# Substitution by substitution: a minibinder for a DUF1990 protein

The target was a DUF1990 family protein from Kineosporia.

Target sequence: MFTLRPNLPQALAKAEQTVPNEPVDWLKHPPHNAHRLDRTVQLPDRASITECGSALLNWEVHRLAGLRTLASGPAQPGATVVLGMRMGPAWAVAPCRVIEAVQTEQLVAFSYTALPGHPEAGTERFAFVRDERGARFEVSAVSRHVFWGSRLVPFLANFVQGQATEKYLRAGHSLVND

Starting minibinder: MADIIERLKPREGESMDEQAERIRDILQKLVDDHNLSDDDENIIAIAGHPIHFGGEPSEEAKEFLENL

Predicted complex (target, then binder):
């Protein structure tokens, strides 16, 4: 959804009353013509999966990535979040519903799916994980444009999505201090 | 028609932030004055982006603004 003056509390309240148009997890069952992104950044061995993961579940990665972020609570199944991105004189407001979360000493992850009014349709997953390959932060998404590309500048929509993923990776990496 | 689009265009000595605020204020007034729906506001909000960066709005956005 694009707007001139975003009202995130109102957008969140409205989004809480909606359900996803596409309830299927697109990361597990990607539709035809969907765009997929998978990106990973390695983390120093000192990284705490539980501390970074706690920050992730409290939306700190999204805020550090430069998004205005308002959520109904931590990233647990059923939680609603609205994300705001400034685009010159306008704002893109993207409502999402958390559909899955896991929190262990070696893996903290959640996925959310787009709600009605989101510029994209699809599912995105964020994960802090440690295993034999080391500590890393992973961002995965399967998405499709909704009306935005046909009415504005299609190439801008793809560029914005790529920039957001890089900002998430840098934000996740930045949580590893001292 | 031409009056609205000309009012939105960049002006000399105007910073990018000043221009964005001016365009937003003009478009918000159109939304309010014509009691536009959320879908129509979406079209107008998108149209402000290319004008802000020195481009042209889409043909759908131009027609929408011309018919207000």
């Amino acid at each position: 959804m694009f707007t001139l003056r975003p009202n995130l509390p109102q957008a969140l309240a409205k989004a809480e009353q909606t359900v996803p148009n596409e309830p299927v997890d697109w990361l597990k069952h990607p539709p035809h013509n969907a765009h997929r992104l998978d990106r990973t950044v390695q983390l120093p061995d000192r990284a705490s999966i539980t501390e970074c993961g706690s920050a992730l579940l409290n939306w700190e990665v999204h805020r550090l990535a430069g998004l205005r972020t308002l959520a109904s609570g931590p990233a647990q199944p059923g939680a609603t979040v609205v994300l705001g991105m400034r685009m010159g004189p306008a704002w893109a407001v993207a409502p999402c519903r958390v559909i899955e979360a896991v929190q262990t000493e070696q893996l903290v992850a959640f996925s959310y799916t787009a709600l009605p009014g989101h510029p994209e349709a699809g599912t995105e997953r964020f994960a802090f994980v440690r295993d034999e390959r080391g500590a890393r932060f992973e961002v995965s998404a399967v998405s499709r444009h909704v009306f935005w590309g046909s009415r504005l500048v299609p190439f801008l929509a793809n560029f914005v999505q790529g920039q957001a993923t890089e900002k998430y990776l840098r934000a996740g990496h930045s949580l590893v201090n001292d | 028609m031409a009056d609205i689009i000309e009012r939105l265009k960049p002006r000399e000595g105007e910073s990018m932030d000043e221009q964005a605020e001016r365009i937003r204020d003009i478009l918000q007034k159109l939304v309010d004055d014509h009691n536009l729906s959320d879908d129509d506001e979406n079209i107008i909000a998108i149209a402000g982006h290319p004008i802000h960066f020195g481009g042209e709005p889409s043909e759908e956005a131009k027609e929408f603004l011309e018919n207000l």

Every structure and outcome here was predicted by computer, not measured in an assay.

## 1. A20L+I43M

By the model's reckoning, the A20L+I43M variant was a weaker binder than the starting design, which served as the current lead. Binder Ala20 in helix 2 became a larger hydrophobic residue, and Ile43 in helix 3 a more flexible one. Neither design could be placed reliably on the target, so no contacts explained the drop.

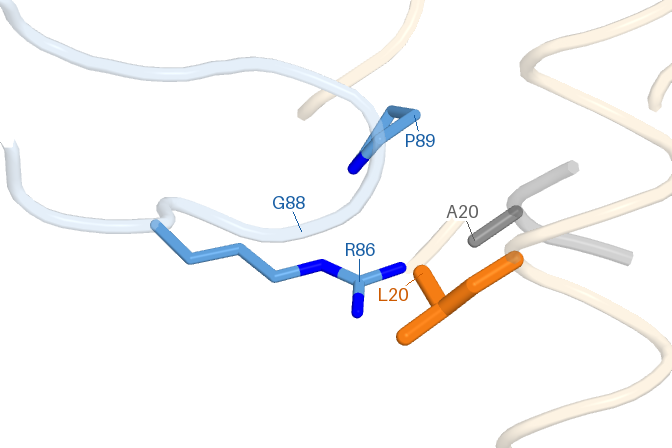
A20L beside target Arg86, Gly88 and Pro89, with the old side chain in gray, the new one in orange and target residues in blue. In every panel, a dashed line is a polar contact in that particular model; only those that persist from model to model count as bonds in the text.

## 2. D17L+S58Y

Carrying D17L+S58Y, the binder was predicted to bind less well than the current lead. Leucine removed a negative charge from helix 2, while tyrosine added an aromatic ring to a loop. The binding position remained uncertain, leaving the cause unknown, and both substitutions were dropped.

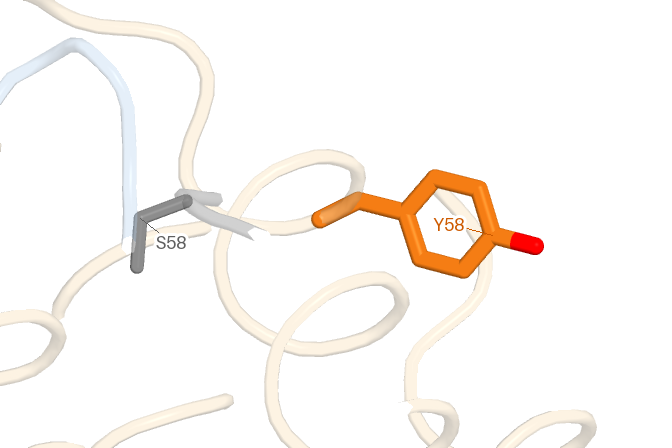
S58Y, with the old binder laid onto the new pose and no target residue close enough to draw.

## 3. A45K

Variant A45K had lower predicted affinity for the target than the current lead and was set aside. It replaced a methyl group on helix 3 with a long, positively charged side chain. Without a dependable complex, the effects of size and charge could not be told apart.

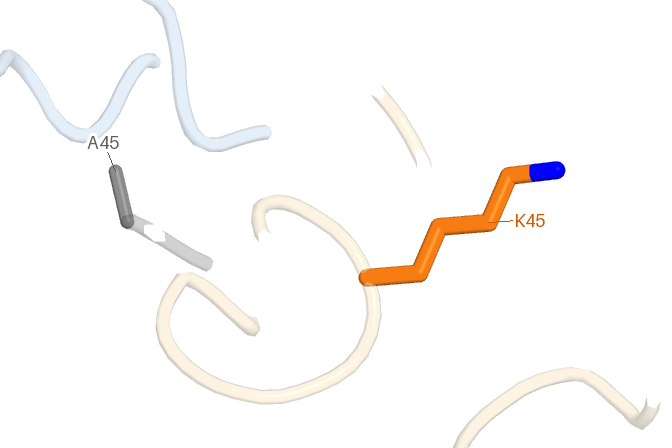
A45K, with the old binder overlaid on the new pose and no target residue within drawing range.

## 4. I46A

Scoring of I46A against the target placed it about level with the current lead in predicted binding. Trimming this hydrophobic side chain on helix 3 left the binder's placement as unclear as before, so the tie said little about what the position needed. Ile46 stayed.

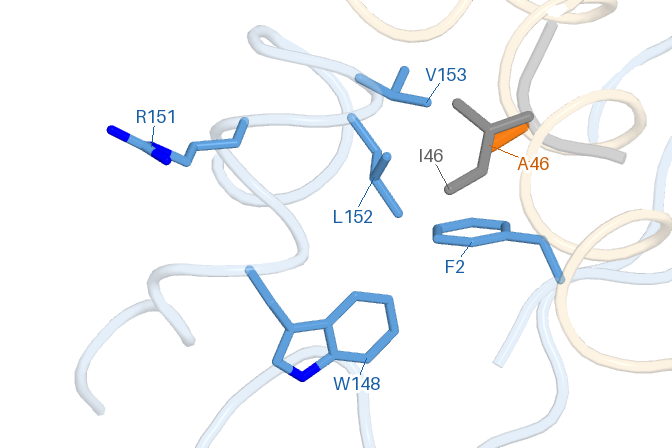
I46A among target Phe2, Trp148, Arg151, Leu152 and Val153.

## 5. E41N+A45H

The model judged E41N+A45H a weaker binder than the current lead. Helix 3 lost a negative charge at position 41 and gained an imidazole ring at position 45. There were no trustworthy contacts to compare, and neither substitution was kept.

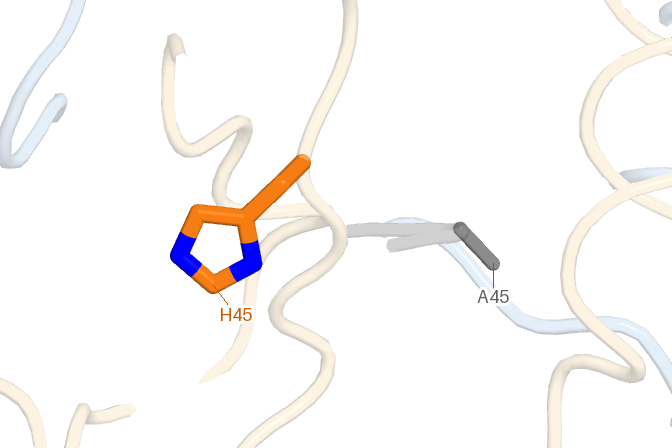
A45H, with the old binder superimposed on the new pose and no target residue near enough to show.

## 6. D25N+L27Q+E41R

With D25N+L27Q+E41R, predicted binding was impaired relative to the current lead. Helix 2 traded an acid and a hydrophobic leucine for neutral amides, and position 41 on helix 3 reversed its charge. No convincing interface emerged to account for the result, and the starting design remained the lead.

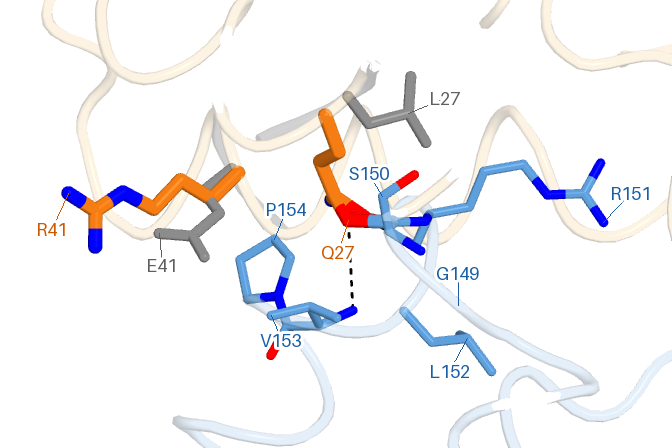
L27Q and E41R near the target stretch from Gly149 to Pro154, with the old binder laid onto the new pose.

## 7. R24S

Variant R24S showed higher predicted affinity than the current lead and took its place. The binder now sat in a well-defined position on the target. Its Ser24, in helix 2, rested against target Pro89 and formed hydrogen bonds to that residue's backbone and to target Arg5.

A short hydroxyl side chain can bond to a loop's exposed backbone while letting a helix approach closely. Arginine may have been too bulky for this spot, and its charge may have repelled target Arg5.

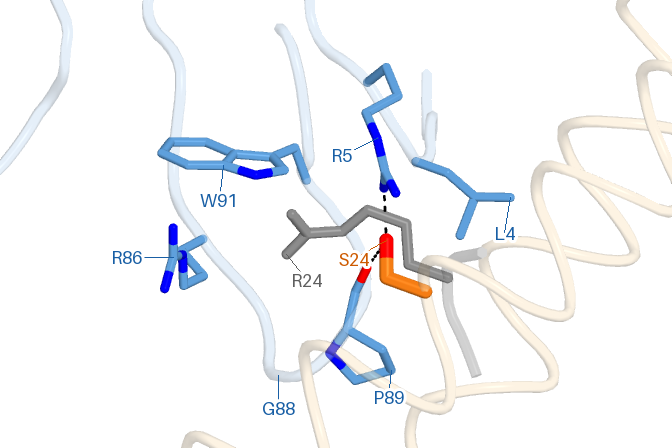
R24S with nearby target residues, including Leu4, Arg5, Gly88 and Pro89.

## 8. N42F

Scoring put N42F far below the current lead in predicted binding. Binder Asn42, in helix 3, had lain against target Phe2 and hydrogen-bonded to its backbone. With phenylalanine there, the model could no longer settle on a complex. The ring cannot make that hydrogen bond and probably needed more room than was available. Asn42 was retained.

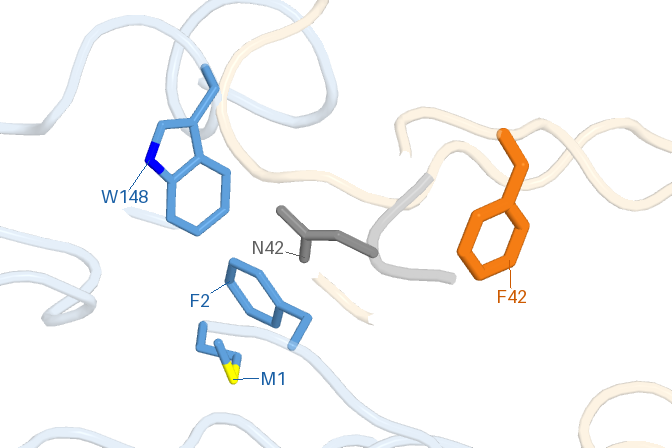
N42F near target Met1, Phe2 and Trp148, with the variant laid onto the earlier design's pose.

## 9. S24F

By the model's estimate, S24F was a much weaker binder than the current lead. It removed the hydroxyl that had bonded to target Arg5 and the backbone of target Pro89, and the binding position became uncertain again. Both arginine and phenylalanine had now fared worse than serine, suggesting that position 24 needed a small side chain and that losing the charge alone was not enough. Ser24 stayed.

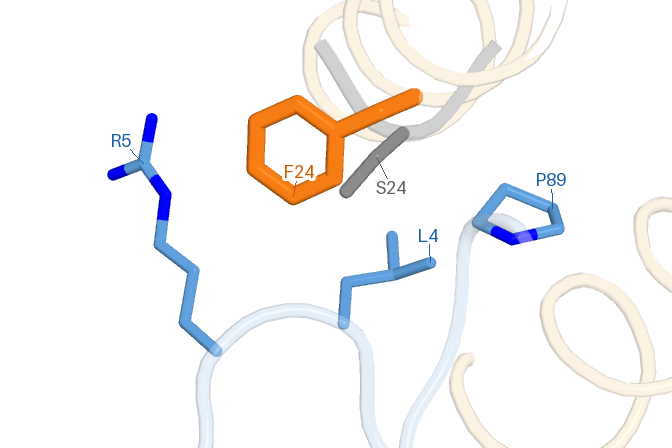
S24F beside target Leu4, Arg5 and Pro89.

## 10. I46F+H49I+H52N

Carrying I46F+H49I+H52N, all on helix 3, the binder was greatly improved in predicted binding and became the current lead. Binder Ile46 had touched target Phe2, Trp148 and Leu152, whereas Phe46 met an all-aromatic group of target Phe2, Phe147 and Trp148. Binder His49 had contacted target Met87 and Leu156, whereas Ile49 nestled against target Phe2, Met87 and Ala90. Binder Asn52 kept the histidine's contact with target Pro89.

Elsewhere, binder Glu41 gained a contact with target Thr3, and binder Asn42 with target Met1. An aromatic ring at 46 and a nonpolar side chain at 49 plausibly suited this greasy patch, although the gain could not be assigned to any single substitution.

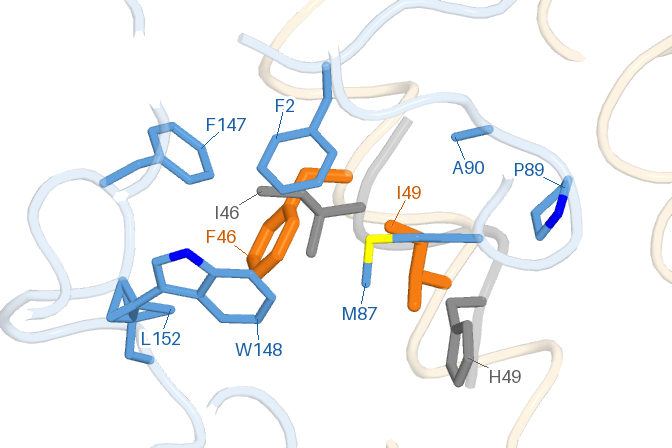
I46F and H49I among target Phe2, Met87, Pro89, Ala90, Phe147, Trp148 and Leu152.

## 11. D3S+P50A

Variant D3S+P50A had higher computed affinity than the current lead, and both substitutions were carried forward. Binder position 3, in a loop, made no lasting target contact before or after. In helix 3, Pro50 had made none either, and Ala50 only grazed target Leu152.

More changed along helix 2. Binder Gln28 gained a contact with target Leu4 and a hydrogen bond to target Arg5, whose salt bridge switched from binder Asp25 to Asp32. Proline interrupts a helix's backbone hydrogen bonds, so alanine may have steadied helix 3 and let the binder seat differently, but P50A was not tested alone.

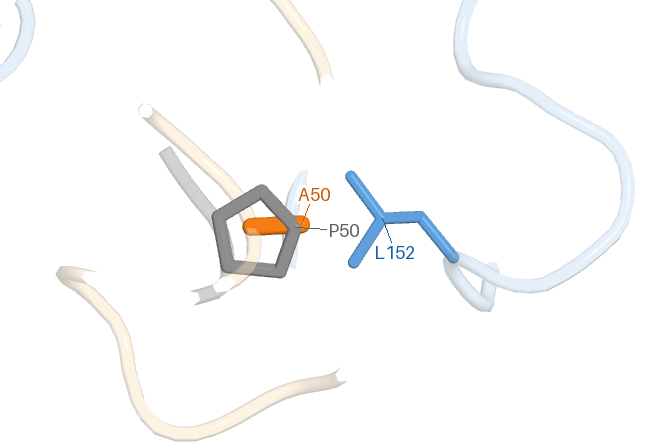
P50A next to target Leu152.

## 12. Q28R+N42S+F53Y

Scoring left Q28R+N42S+F53Y roughly level with the current lead in predicted binding, and it was not adopted. Binder Arg28 still touched target Leu4 and Arg5, but glutamine's hydrogen bond to that arginine gave way to a close pairing of positive charges. Binder Ser42 preserved the bond to the backbone of target Phe2 and the contact with target Met1, while also touching target Phe2 and Phe147.

On helix 3, Phe53 had only brushed target Met87, whereas Tyr53 leaned on target Leu156. Binder Phe46 also reached target Val153. Added packing may have offset the repulsion, or each change may have mattered little.

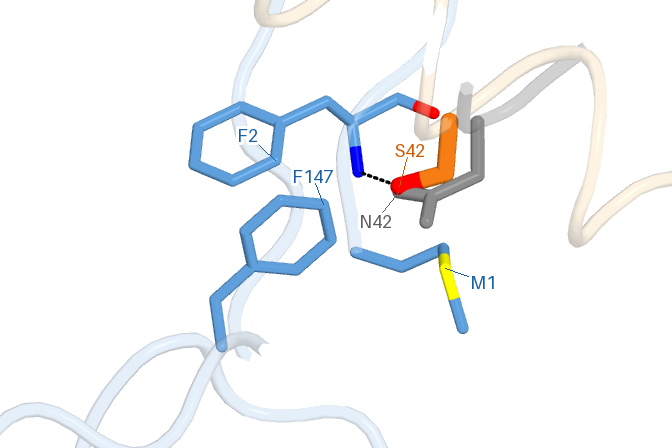
N42S beside target Met1, Phe2 and Phe147.

## 13. L27I+A45Y

The model rated L27I+A45Y a far weaker binder than the current lead, which stood. Binder Leu27 had rested on target Leu4, and binder Ala45 on target Phe2 and Thr3, but the variant had no reliable placement. A surface close enough for alanine to touch probably left no room for tyrosine. Isoleucine, which branches nearer the backbone than leucine, could also have disturbed the fit.

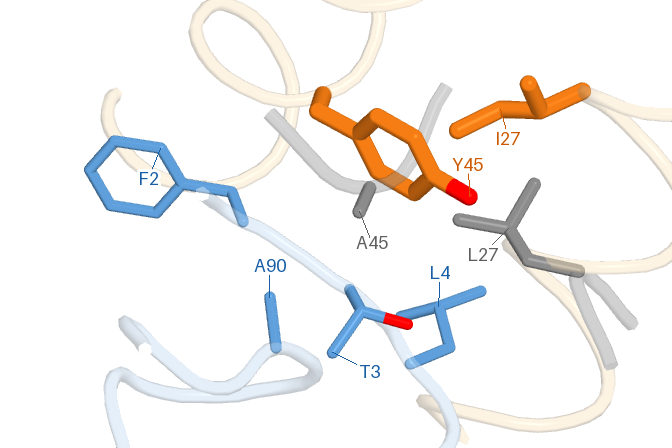
A45Y and L27I near target Phe2, Thr3, Leu4 and Ala90.

## 14. E60D

With E60D, predicted binding was essentially unchanged from the current lead. The substitution shortened an acidic side chain on helix 4 while preserving its charge. Neither residue touched the target consistently, which likely explained the tie. Glu60 was kept.

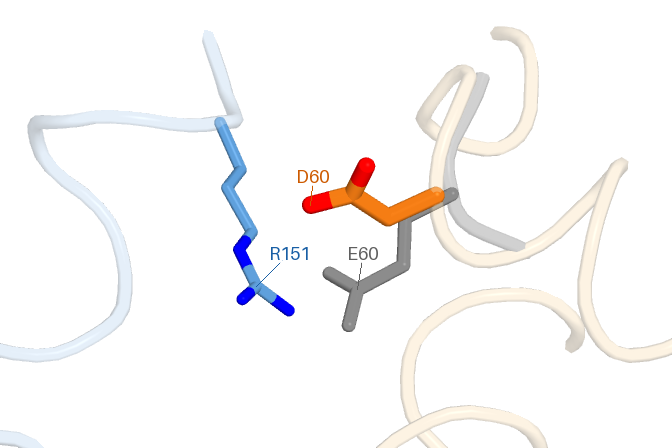
E60D shown with target Arg151.

## 15. N42H+I44H+A45M

Variant N42H+I44H+A45M had far lower predicted affinity than the current lead and was discarded. All three helix 3 positions had faced the start of the target chain. Asn42 had touched target Met1 and bonded to the backbone of target Phe2, Ile44 had skimmed target Leu4, and Ala45 had sat against target Phe2 and Thr3.

The variant could not be positioned with confidence. Crowding at 42 or 45 would fit earlier results with larger residues there, though a polar histidine at 44 might also have unsettled the binder's own packing.

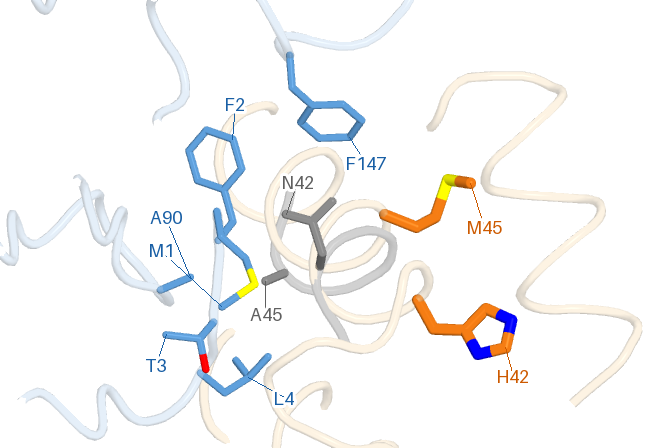
A45M and N42H near target Met1, Phe2, Thr3, Leu4, Ala90 and Phe147, with the variant laid onto the earlier design's pose.

## 16. L27Y+D38W+F46L

Scoring placed L27Y+D38W+F46L far below the current lead in predicted binding, although the complex remained defined. Binder Tyr27 kept leucine's contact with target Leu4. On helix 3, Asp38 had formed a salt bridge with target Lys14, whereas Trp38 merely brushed target Gln10. Binder Leu46 still touched target Phe2 and Leu152 but lost phenylalanine's contacts with target Phe147 and Trp148.

Binder Gln28 and Glu41 also lost their packing against target Leu4 and Thr3, respectively. Reduced aromatic packing was a plausible cause, perhaps compounded by the missing charge pair, but no substitution was isolated. None was kept.

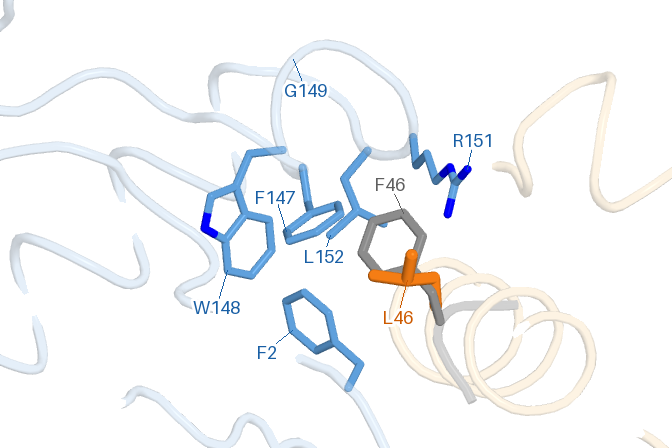
F46L among target residues including Phe2, Phe147, Trp148 and Leu152.

## 17. Q28H

By the model's reckoning, Q28H was about as good a binder as the current lead. Like glutamine, His28 lay against target Leu4 and Arg5, but its hydrogen bond went to the Leu4 backbone instead of Arg5. Binder Glu41 gained a bond to the backbone of target Arg5 and lost its packing on target Thr3.

The salt bridge between binder Asp38 and target Lys14 also disappeared, suggesting that it was dispensable or that the new bonds compensated. Gln28 stayed.

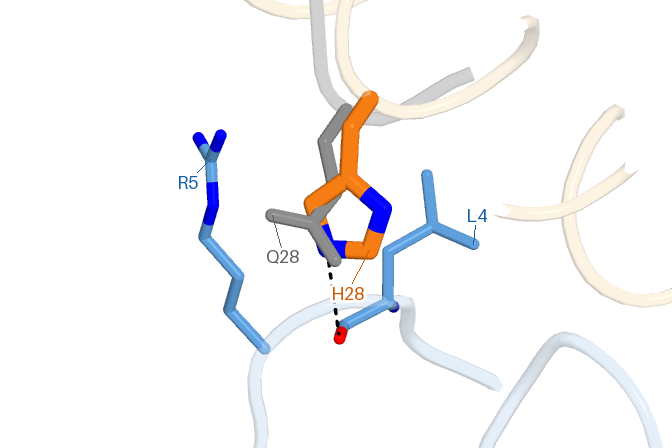
Q28H beside target Leu4 and Arg5.

## What this target wants from a binder

The best design was variant 11, which carried D3S+R24S+I46F+H49I+P50A+H52N. It had a confidently modelled interface and was predicted to bind far better than the starting design.

Final sequence: MASIIERLKPREGESMDEQAERISDILQKLVDDHNLSDDDENIIAFAGIAINFGGEPSEEAKEFLENL

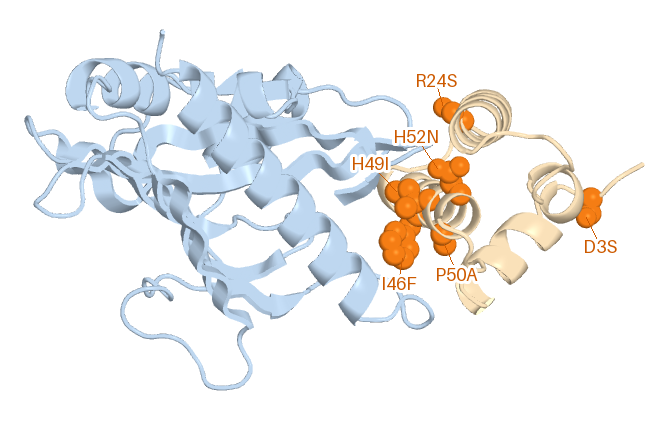
The whole final complex, with the target in pale blue, the binder in pale orange and side chains that differ from the start as orange spheres.

The predictions favored a hydrophobic center on binder helix 3, with aromatic Phe46 against target Phe2, Phe147, Trp148 and Leu152, and aliphatic Ile49 against target Phe2, Met87, Pro89 and Ala90. Alanine in place of proline at 50 also accompanied a gain. Each of these arrived with other substitutions, so their individual roles remained inferences.

Around that center, the predictions favored compact side chains. The clearest case was binder Ser24, bonded to the backbone of target Pro89, a residue also touched by binder Ala20, Ile23 and Asn52. Position 42 suited a small polar residue able to bond to the backbone of target Phe2: asparagine, or serine in one combination. Position 45 did best as alanine.

At the edge, binder Leu27 covered target Leu4, Glu41 bonded to target Thr3 and the backbone of target Leu4, and position 28 accepted glutamine or histidine. Binder Asp32 and Asp38 paired with target Arg5 and Lys14, respectively, though the latter bridge appeared replaceable.

Above all, the predictions argued against bulky residues at binder positions 24, 42 and 45 and, more tentatively, against giving up the aromatic ring at 46.